# Designing an antibody against a Pseudomonas NTF2 family protein

The surface covered by this antibody Fv takes in one side of a helix, neighbouring strands and loops, and the C-terminal end of the target sequence. The target is a nuclear transport factor 2 (NTF2) family protein from an unclassified Pseudomonas. All structures and changes in binding described here come from computation, not experiment.

Target: MSNENQTVKSREIALDYLSRVSSGDIDKALELLSSDAKVWFPDKGHMNREELRDILKYAKTCFVDRIALVPYGVTAEGERVAVEVKGDAALKSGAAYDNKYHFLFIVKDGLITDLREYLDTIPAQKAFWS

Starting Fv: VH: QVQLQQSDAELVKPGASVKISCKASGYAFLWAKIHWAKQKPEQGLEWIGYIRISDGEIKYNEKFKGKATLTADKSSSTAYMQLNSLTSEDSAVYFCKRGPLDHWGQGTTLTVSS VL: DIQMTQSPASLSVSVGETVTITCRASENIEKRLAWYQQKQGKSPQLLVYAAKNLEDGVPSRFSGSGSGTQYSLKINSLQSEDFGSYYCQHMGDDPPTFGGGTRLEIK

Modelled complex:
């Protein structure tokens, strides 16, 4: 069994998650997380999968259409996948939302068990939490 | 379904205080502001202020500083507005609203009468 | 603070007519404007966001337009259920103030 096979699978699952979130398919995106997945944000702390569902569904309501999440760098080794992402959306407030993210995924047995979403919290706070 | 359920109509005497509640469900309460607005029958809508639930930041319209006090209880997903030193000018319908968008509470009618 | 000047304050019209309501902001709000409809005894309901986008379920006879400081809500071929009050609200800066409102009454 090679680390390269796990790395490919882990990378695919991480990128699939981002694609599903970007498409606005929140429930389908969360199917890629284990039921006991640990989620973390820098300004929100630790949360579970269902709390993440609530946040993502709320954020979706703020968009005119959807958020474009475009990966521009991927580093993967075994079960760990780090993804640099550019996010862009038009907001229902009339403002534009731009951000850059660094996601860290831990993938075990084909499911995301840990998700850490690093981002610039100022634009996010203005867009969603104001 | 996002819902903002406000407390029932109030009939109060001049000089009293009242506390109007706004119970939220169907969304991540911690992460959005709750805004409050006043509407008199002949005067349209006035913005009172907001409370940002995550850190408790509050901003008031200058007109309502000292009149209104905004608070929230994260554990019950409920925002509150207390109105002090009531006069007949405070008789109005008061709304809570999830900011920045479209979900309004049903309104709470306040009648200040001697 | 940004001031919103909404006109007209009231309008008496017949079913089938076309109505335009305007809001002028005291400074550029970059299309950060919403329109609400309020029927008597009810809470306001969002019609238009970001100046021109219709909220889901809003009939296509409603349209929003404008930029900078000048914004309009147009109702084509007015229906009996359209009578009520209309408000604009800017979201460009704090405080997010409302226009003075427009009462739309049956002639």
């Amino acid at each position: 069994m090679s680390n390269e096979n796990q790395t490919v699978k882990s990378r695919e699952i991480a990128l699939d998650y981002l694609s599903r979130v970007s498409s606005g398919d929140i429930d389908k995106a969360l199917e890629l997380l284990s039921s006991d997945a640990k989620v973390w944000f820098p300004d929100k702390g630790h949360m579970n999968r269902e709390e993440l569902r609530d946040i993502l569904k709320y954020a979706k309501t703020c968009f005119v259409d959807r958020i474009a999440l475009v990966p521009y760098g991927v580093t993967a080794e075994g079960e760990r996948v780090a993804v640099e992402v550019k996010g862009d959306a038009a907001l229902k407030s009339g403002a534009a939302y731009d951000n850059k993210y660094h996601f860290l995924f831990i993938v075990k047995d084909g499911l995301i068990t840990d998700l850490r979403e690093y981002l610039d919290t100022i634009p996010a706070q203005k867009a969603f939490w104001s | 379904q996002v819902q903002l359920q406000q407390s029932d109509a109030e009939l109060v005497k001049p000089g009293a205080s009242v506390k109007i509640s706004c119970k939220a469900s169907g969304y991540a309460f911690l992460w959005a502001k709750i805004h409050w607005a006043k509407q008199k029958p002949e005067q349209g809508l006035e913005w009172i202020g907001y409370i940002r639930i995550s850190d408790g930041e509050i901003k008031y319209n200058e007109k309502f500083k000292g009149k209104a006090t905004l608070t929230a209880d994260k554990s019950s997903s409920t925002a509150y507005m207390q109105l002090n030193s009531l006069t007949s000018e405070d008789s109005a319908v008061y709304f809570c609203k999830r900011g920045p968008l479209d979900h309004w509470g049903q309104g709470t009618t306040l009648t200040v009468s001697s | 603070d940004i001031q919103m000047t909404q006109s007209p304050a009231s309008l008496s019209v017949s079913v089938g007519e076309t109505v335009t309501i305007t809001c002028r902001a005291s400074e550029n709000i970059e299309k950060r404007l919403a329109w609400y409809q309020q029927k008597q005894g009810k809470s306001p309901q969002l019609l238009v966001y970001a100046a021109k986008n219709l909220e889901d379920g809003v009939p296509s006879r409603f349209s929003g337009s404008g930029s900078g400081t000048q914004y309009s809500l147009k109702i084509n071929s007015l229906q009996s259920e359209d009578f009520g009050s209309y408000y604009c609200q800017h979201m460009g800066d704090d405080p997010p103030t409302f226009g003075g409102g427009t009462r739309l009454e049956i002639k």

Numbering is sequential along each chain, without an antibody numbering scheme. Each variant is built on and compared with the reference, the best design so far.

## CDR-L1 and the target's Ser93 to Ala95

Light-chain L33P is predicted to be deleterious. Leu33 only grazes target Ser93, and the proline variant cannot be placed on the target with confidence. With so little contact to lose, the cost may come from proline distorting the loop backbone.

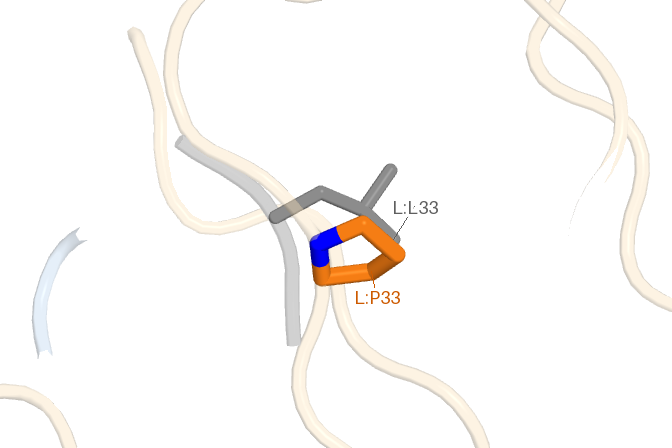
Light-chain L33P has no target residue near enough to draw; close-ups show old side chains in gray, new ones in orange and target residues in blue. These views use one predicted model apiece and draw its polar contacts as dashes; a bond that most other predictions lack is treated as absent in the text.

Next door, light-chain R32S is predicted to diminish binding. Arg32 lies along target Ser93, Gly94 and Ala95, small residues that leave room for a long side chain. Serine probably cannot cover this stretch, although the variant's pose is too uncertain to tell.

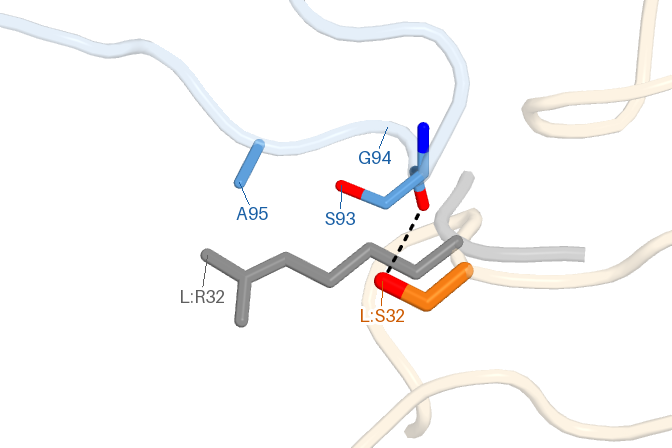
Light-chain R32S is shown with target Ser93, Gly94 and Ala95.

Heavy-chain A32W + light-chain R32L is predicted to be strongly deleterious. In the reference, the alanine rests against target Tyr58 and the arginine spans Ser93 to Ala95. Tryptophan may crowd the first site and leucine may cover the second poorly, but no reliable pose emerges and their effects cannot be separated. The starting design remains the reference.

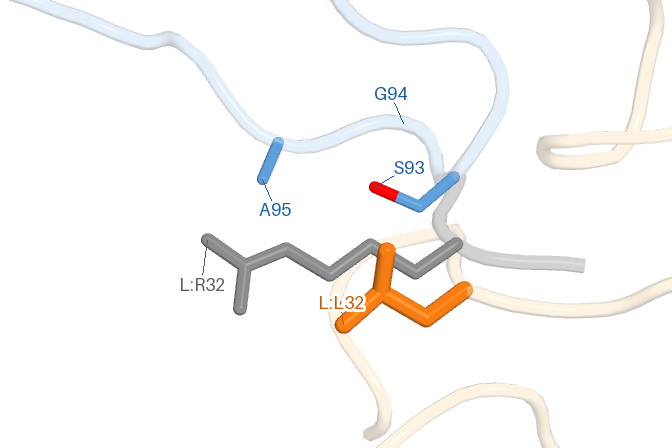
Light-chain R32L appears beside target Ser93, Gly94 and Ala95.

## The target's C-terminus and Val64

Heavy-chain K33G is predicted to boost binding greatly. Lys33 contacts target Ser130, whereas glycine only brushes Trp129 and Ser130. The gains appear elsewhere in the heavy chain: Trp31 meets target Phe41, Tyr50 meets Ser130, and Ser54 meets Lys44. Removing a long side chain plausibly lets the surrounding loops settle onto the target. This variant becomes the reference.

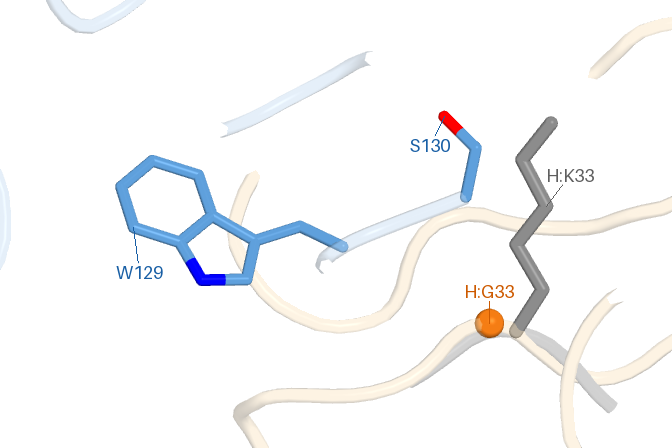
Heavy-chain K33G is drawn with target Trp129 and Ser130.

A large drop in binding is predicted for heavy-chain R52F + light-chain Y49S. Phe52 keeps the arginine's contacts with target Gln125 and Trp129 but cannot reproduce its hydrogen bond to Ser130. Ser49 still touches target Lys92 but loses the tyrosine's contact with Val64. Some neighbours gain contacts, while those to target Phe41 and Lys44 from heavy-chain Trp31 and Ser54 disappear. Either mutation could be responsible, and neither is kept.

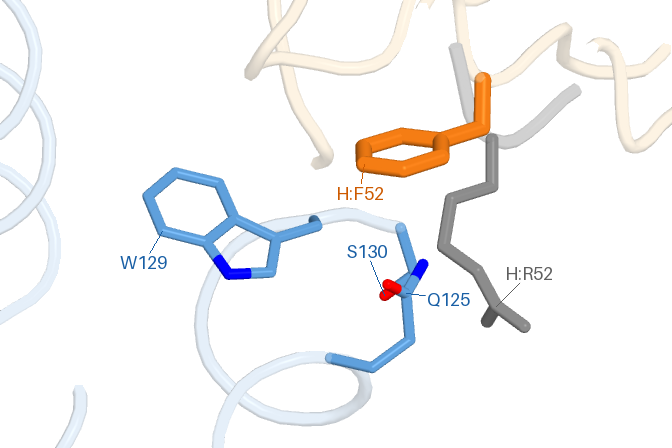
Heavy-chain R52F is shown among target Gln125, Trp129 and Ser130.

Light-chain N53Y is predicted to be neutral. Asn53 hardly reaches target Val64, and tyrosine makes fuller contact with it. An added contact therefore need not improve a design, and the reference keeps asparagine.

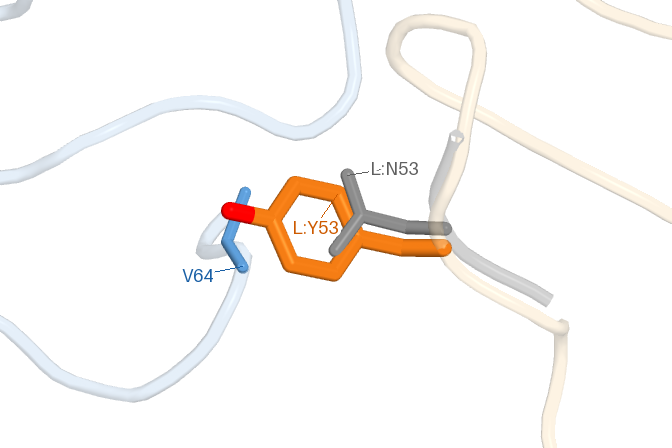
Light-chain N53Y appears next to target Val64.

## The heavy chain near the target's Asp43 and Asp54

Heavy-chain S54Y is predicted to be beneficial. Serine touches only target Lys44. Tyrosine keeps that contact, rests against Trp129, and hydrogen-bonds to Asp43 and Gln125. A ring tipped with a hydroxyl seems well suited to this mix of nonpolar surface and polar partners. Elsewhere, heavy-chain Trp31 trades target Phe41 and Met47 for Asp54 and Tyr58, heavy-chain Tyr50 gains a hydrogen bond to Ser130, and light-chain Glu55 loses a salt bridge to Lys92. The variant becomes the new reference.

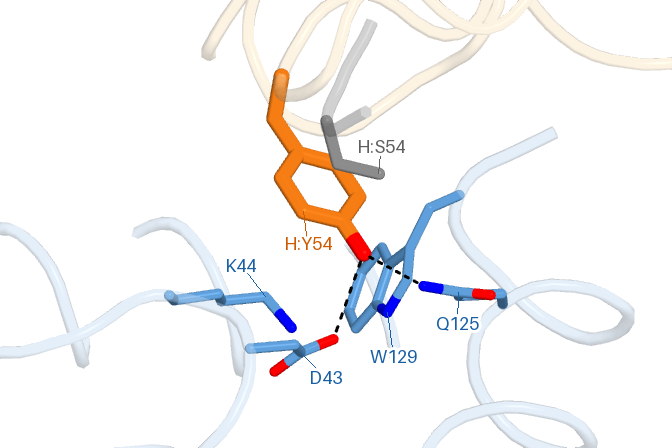
Heavy-chain S54Y is drawn with target Asp43, Lys44, Gln125 and Trp129.

Heavy-chain A28Y is predicted to diminish binding. Alanine sits against target Asp54 on the helix, while tyrosine gives this up for a glancing touch on Glu51. Heavy-chain Tyr54 also loses contact with target Lys44. The ring is probably too large for the alanine's place, and Ala28 stays.

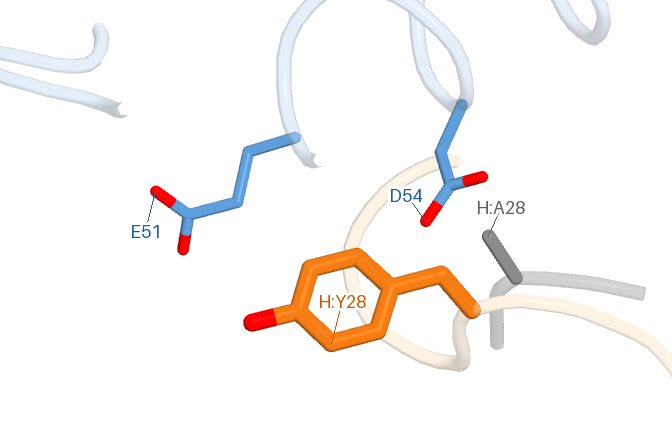
Heavy-chain A28Y is shown beside target Glu51 and Asp54.

## Around the target's Lys92

Heavy-chain L101R + light-chain R32P is predicted to be highly deleterious. Leu101 lies against target Lys92. Arginine retains that contact and hydrogen-bonds to the Thr61 backbone, but brings a positive charge close to the lysine's own. Pro32 only skims target Ser93 and Gly94, where Arg32 covered Gly94 and Ala95. Light-chain Met91 also loses target Ser93, and heavy-chain Tyr50 its hydrogen bond to Ser130. Repulsion and reduced coverage may both contribute, and the pair is dropped.

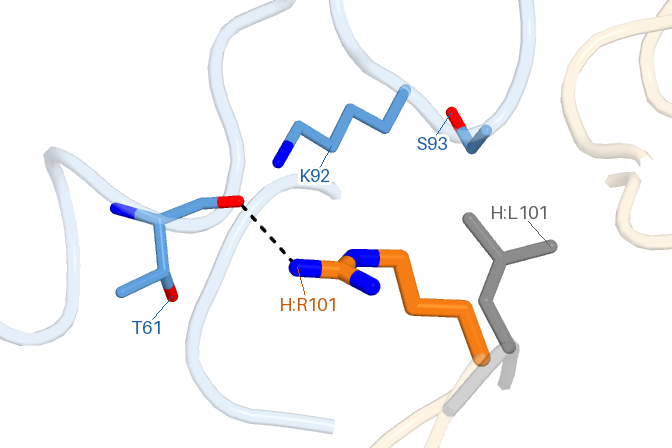
Heavy-chain L101R appears with target Thr61, Lys92 and Ser93.

Light-chain Y49D is predicted to diminish binding sharply. This framework tyrosine covers target Val64 and Lys92, whereas aspartate scarcely meets Lys92 despite their opposite charges. The backbone hydrogen bond between light-chain Ala50 and Lys92 is lost, as is the bond from heavy-chain Arg52 to target Ser130. The site seems to need a broad nonpolar surface, which the earlier serine also lacked.

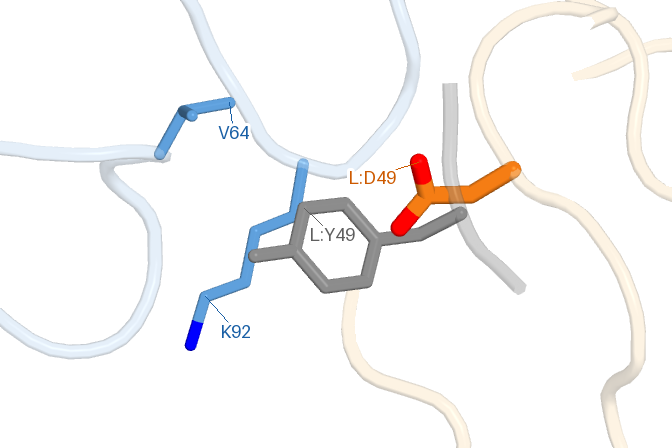
Light-chain Y49D is drawn with target Val64 and Lys92.

For light-chain L33N, the prediction is neutral. Asparagine, like leucine, makes only marginal contact with target Ser93. This tolerance supports the idea that proline's problem here lies in the backbone. The reference is unchanged.

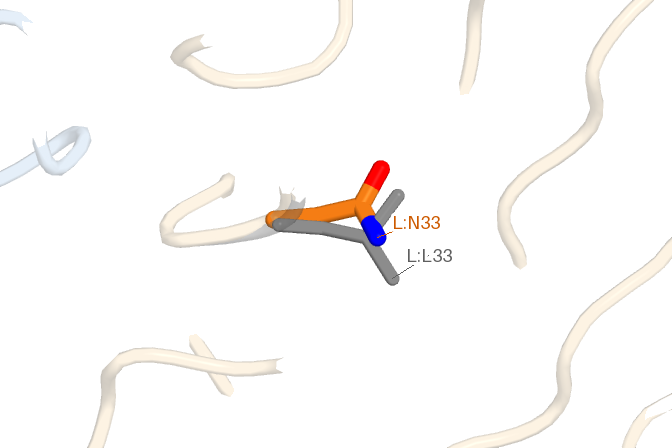
Light-chain L33N is shown with no target residue close enough to draw.

## The heavy-chain loops around the target's Trp129

Heavy-chain G33P + P100K is predicted to boost binding. In the reference, Gly33 forms a backbone hydrogen bond with target Trp129. Proline, lacking an amide hydrogen, instead lays its ring against Trp129 and Ser130. Pro100 hardly touches target Ser130, whereas lysine lies against it and hydrogen-bonds to it and to the Lys126 backbone. An amine suits the exposed carbonyls at a helix end.

Heavy-chain Trp31 regains target Met47 but loses Tyr58 and Trp129, and heavy-chain Tyr50 loses its hydrogen bond to Ser130. Neither mutation can be credited alone, and both enter the reference.

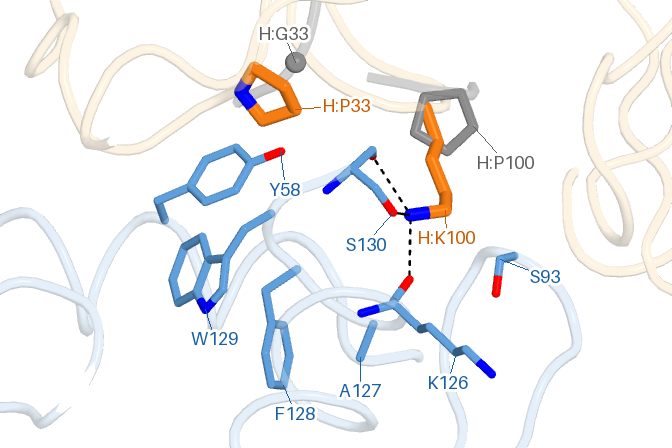
Heavy-chain G33P + P100K is shown with target Tyr58, Ser93 and Lys126 through Ser130.

Heavy-chain P33Y is predicted to be strongly deleterious. Tyrosine keeps proline's contacts with target Trp129 and Ser130 and adds a hydrogen bond to the Trp129 backbone. However, heavy-chain Trp31, Tyr50 and Arg52 lose target Asp54, Ser130 and Gln125, respectively. As with the original lysine, a large side chain appears to hold its neighbours away from the target.

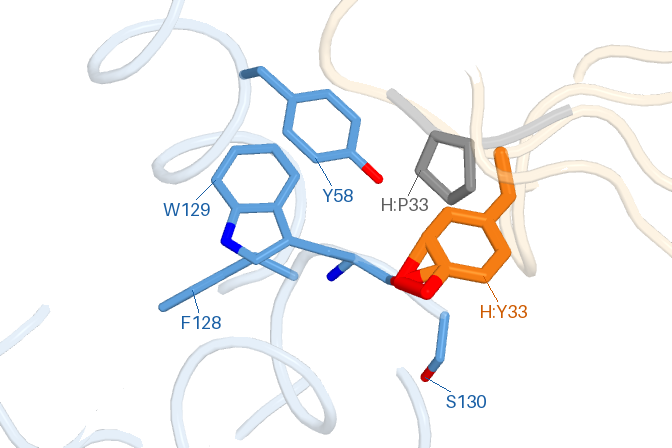
Heavy-chain P33Y appears among target Tyr58, Phe128, Trp129 and Ser130.

The reversion heavy-chain Y54S is predicted to diminish binding. Tyrosine hydrogen-bonds to target Asp43 and contacts Lys44 and Trp129, while serine makes no persistent contact. A new hydrogen bond from heavy-chain Arg52 to the Trp129 backbone does not compensate. Tyr54 is thus favored in both backgrounds and is retained.

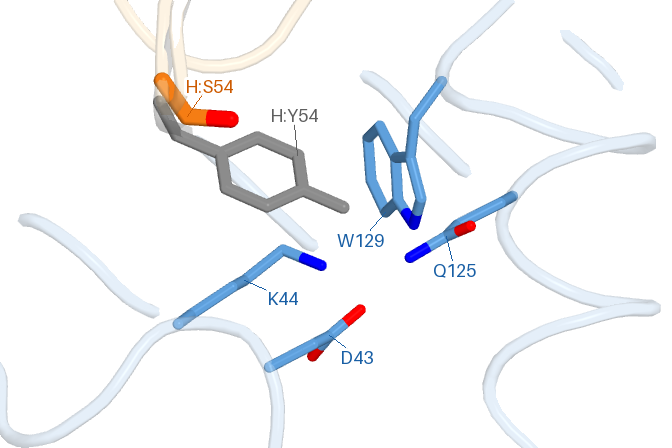
Heavy-chain Y54S is drawn with target Asp43, Lys44, Gln125 and Trp129.

## The light-chain framework and CDR-H1

Light-chain Y49F is predicted to be neutral. Phenylalanine covers target Val64 and Lys92 just as tyrosine does. Together with the serine and aspartate variants, this suggests that the ring matters and the hydroxyl is dispensable. The reference keeps tyrosine.

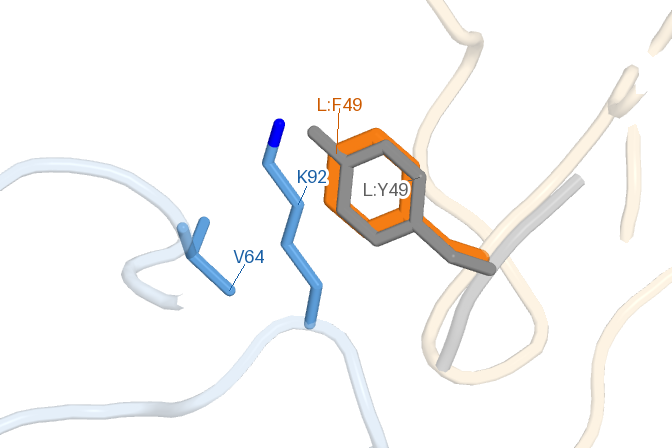
Light-chain Y49F is shown against target Val64 and Lys92.

Heavy-chain L30N + P33A is predicted to leave binding about the same. Neither residue at position 30 engages the target consistently. Ala33 keeps proline's contact with target Ser130 but loses Trp129, which heavy-chain Trp31 picks up in exchange for Met47. Light-chain Asp93 gains a salt bridge to target Lys126. The pair is not adopted, but it suggests that small size matters more at position 33 than proline itself.

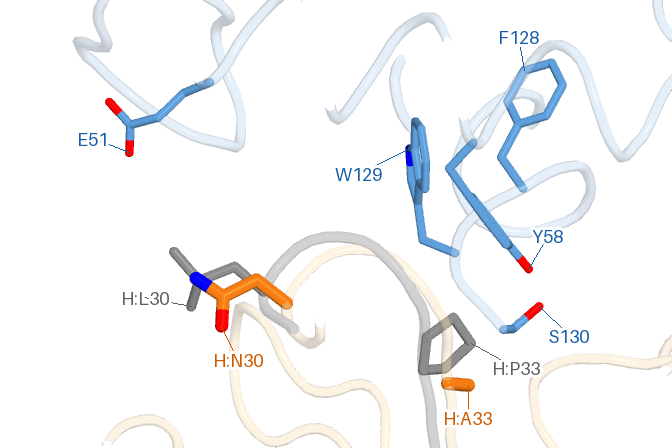
Heavy-chain L30N + P33A appears with target Glu51, Tyr58 and Phe128 through Ser130.

Heavy-chain L30V is predicted to be neutral. Neither leucine nor valine holds a lasting contact with the target, which probably explains why the exchange matters little. Leu30 stays.

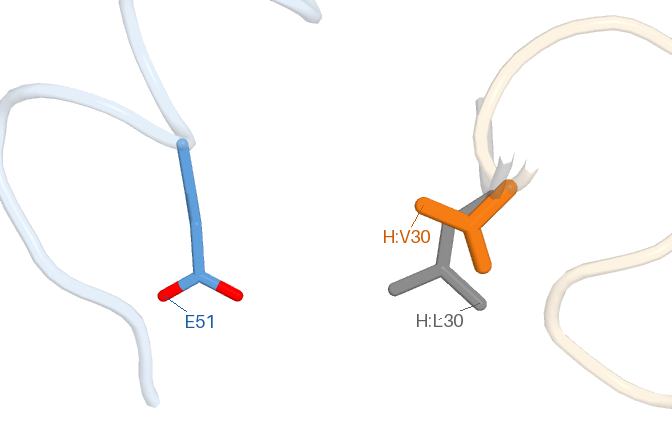
Heavy-chain L30V is drawn near target Glu51.

## The whole interface

The best design carries heavy-chain K33P + S54Y + P100K relative to the start, with the light chain unchanged. It is predicted to bind far better than the starting Fv, and its interface is modelled with confidence.

Final Fv: VH: QVQLQQSDAELVKPGASVKISCKASGYAFLWAPIHWAKQKPEQGLEWIGYIRIYDGEIKYNEKFKGKATLTADKSSSTAYMQLNSLTSEDSAVYFCKRGKLDHWGQGTTLTVSS VL: DIQMTQSPASLSVSVGETVTITCRASENIEKRLAWYQQKQGKSPQLLVYAAKNLEDGVPSRFSGSGSGTQYSLKINSLQSEDFGSYYCQHMGDDPPTFGGGTRLEIK

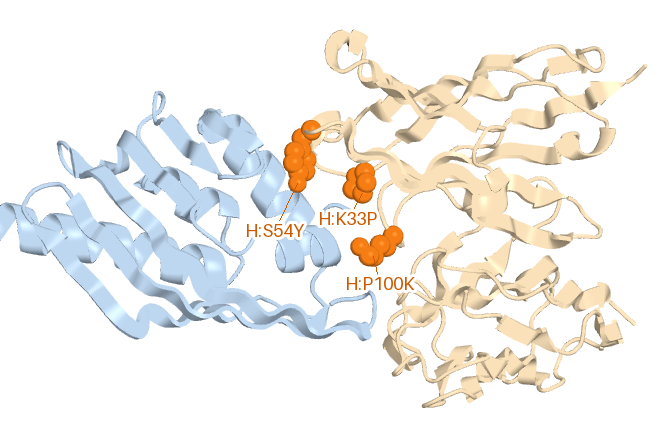
The final complex shows the target in pale blue, the binder in pale orange and side chains that differ from the start as orange spheres.

Around the target's C-terminus, the predictions favor a compact residue at heavy-chain 33 and a tyrosine at heavy-chain 54 that reaches target Asp43 and Trp129. Heavy-chain Lys100 supplies hydrogen bonds to the helix end, and heavy-chain Arg52 lies against Gln125 and Trp129, though neither position is tested alone. Along the helix bearing target Asp54 and Tyr58, the model places small heavy-chain residues at 28 and 32 around Trp31, a broad contact that is never mutated.

Around target Lys92, the predictions favor an aromatic ring at light-chain 49 and the long Arg32 of that chain across Ser93 to Ala95, with the uncharged heavy-chain Leu101 alongside. Heavy-chain 30 and light-chain 53 tolerate the mutations tried.

The predictions argue against bulk at heavy-chain 28 or 33, proline at light-chain 33, and short side chains at light-chain 32 or 49. Less certainly, they also argue against a positive charge beside target Lys92.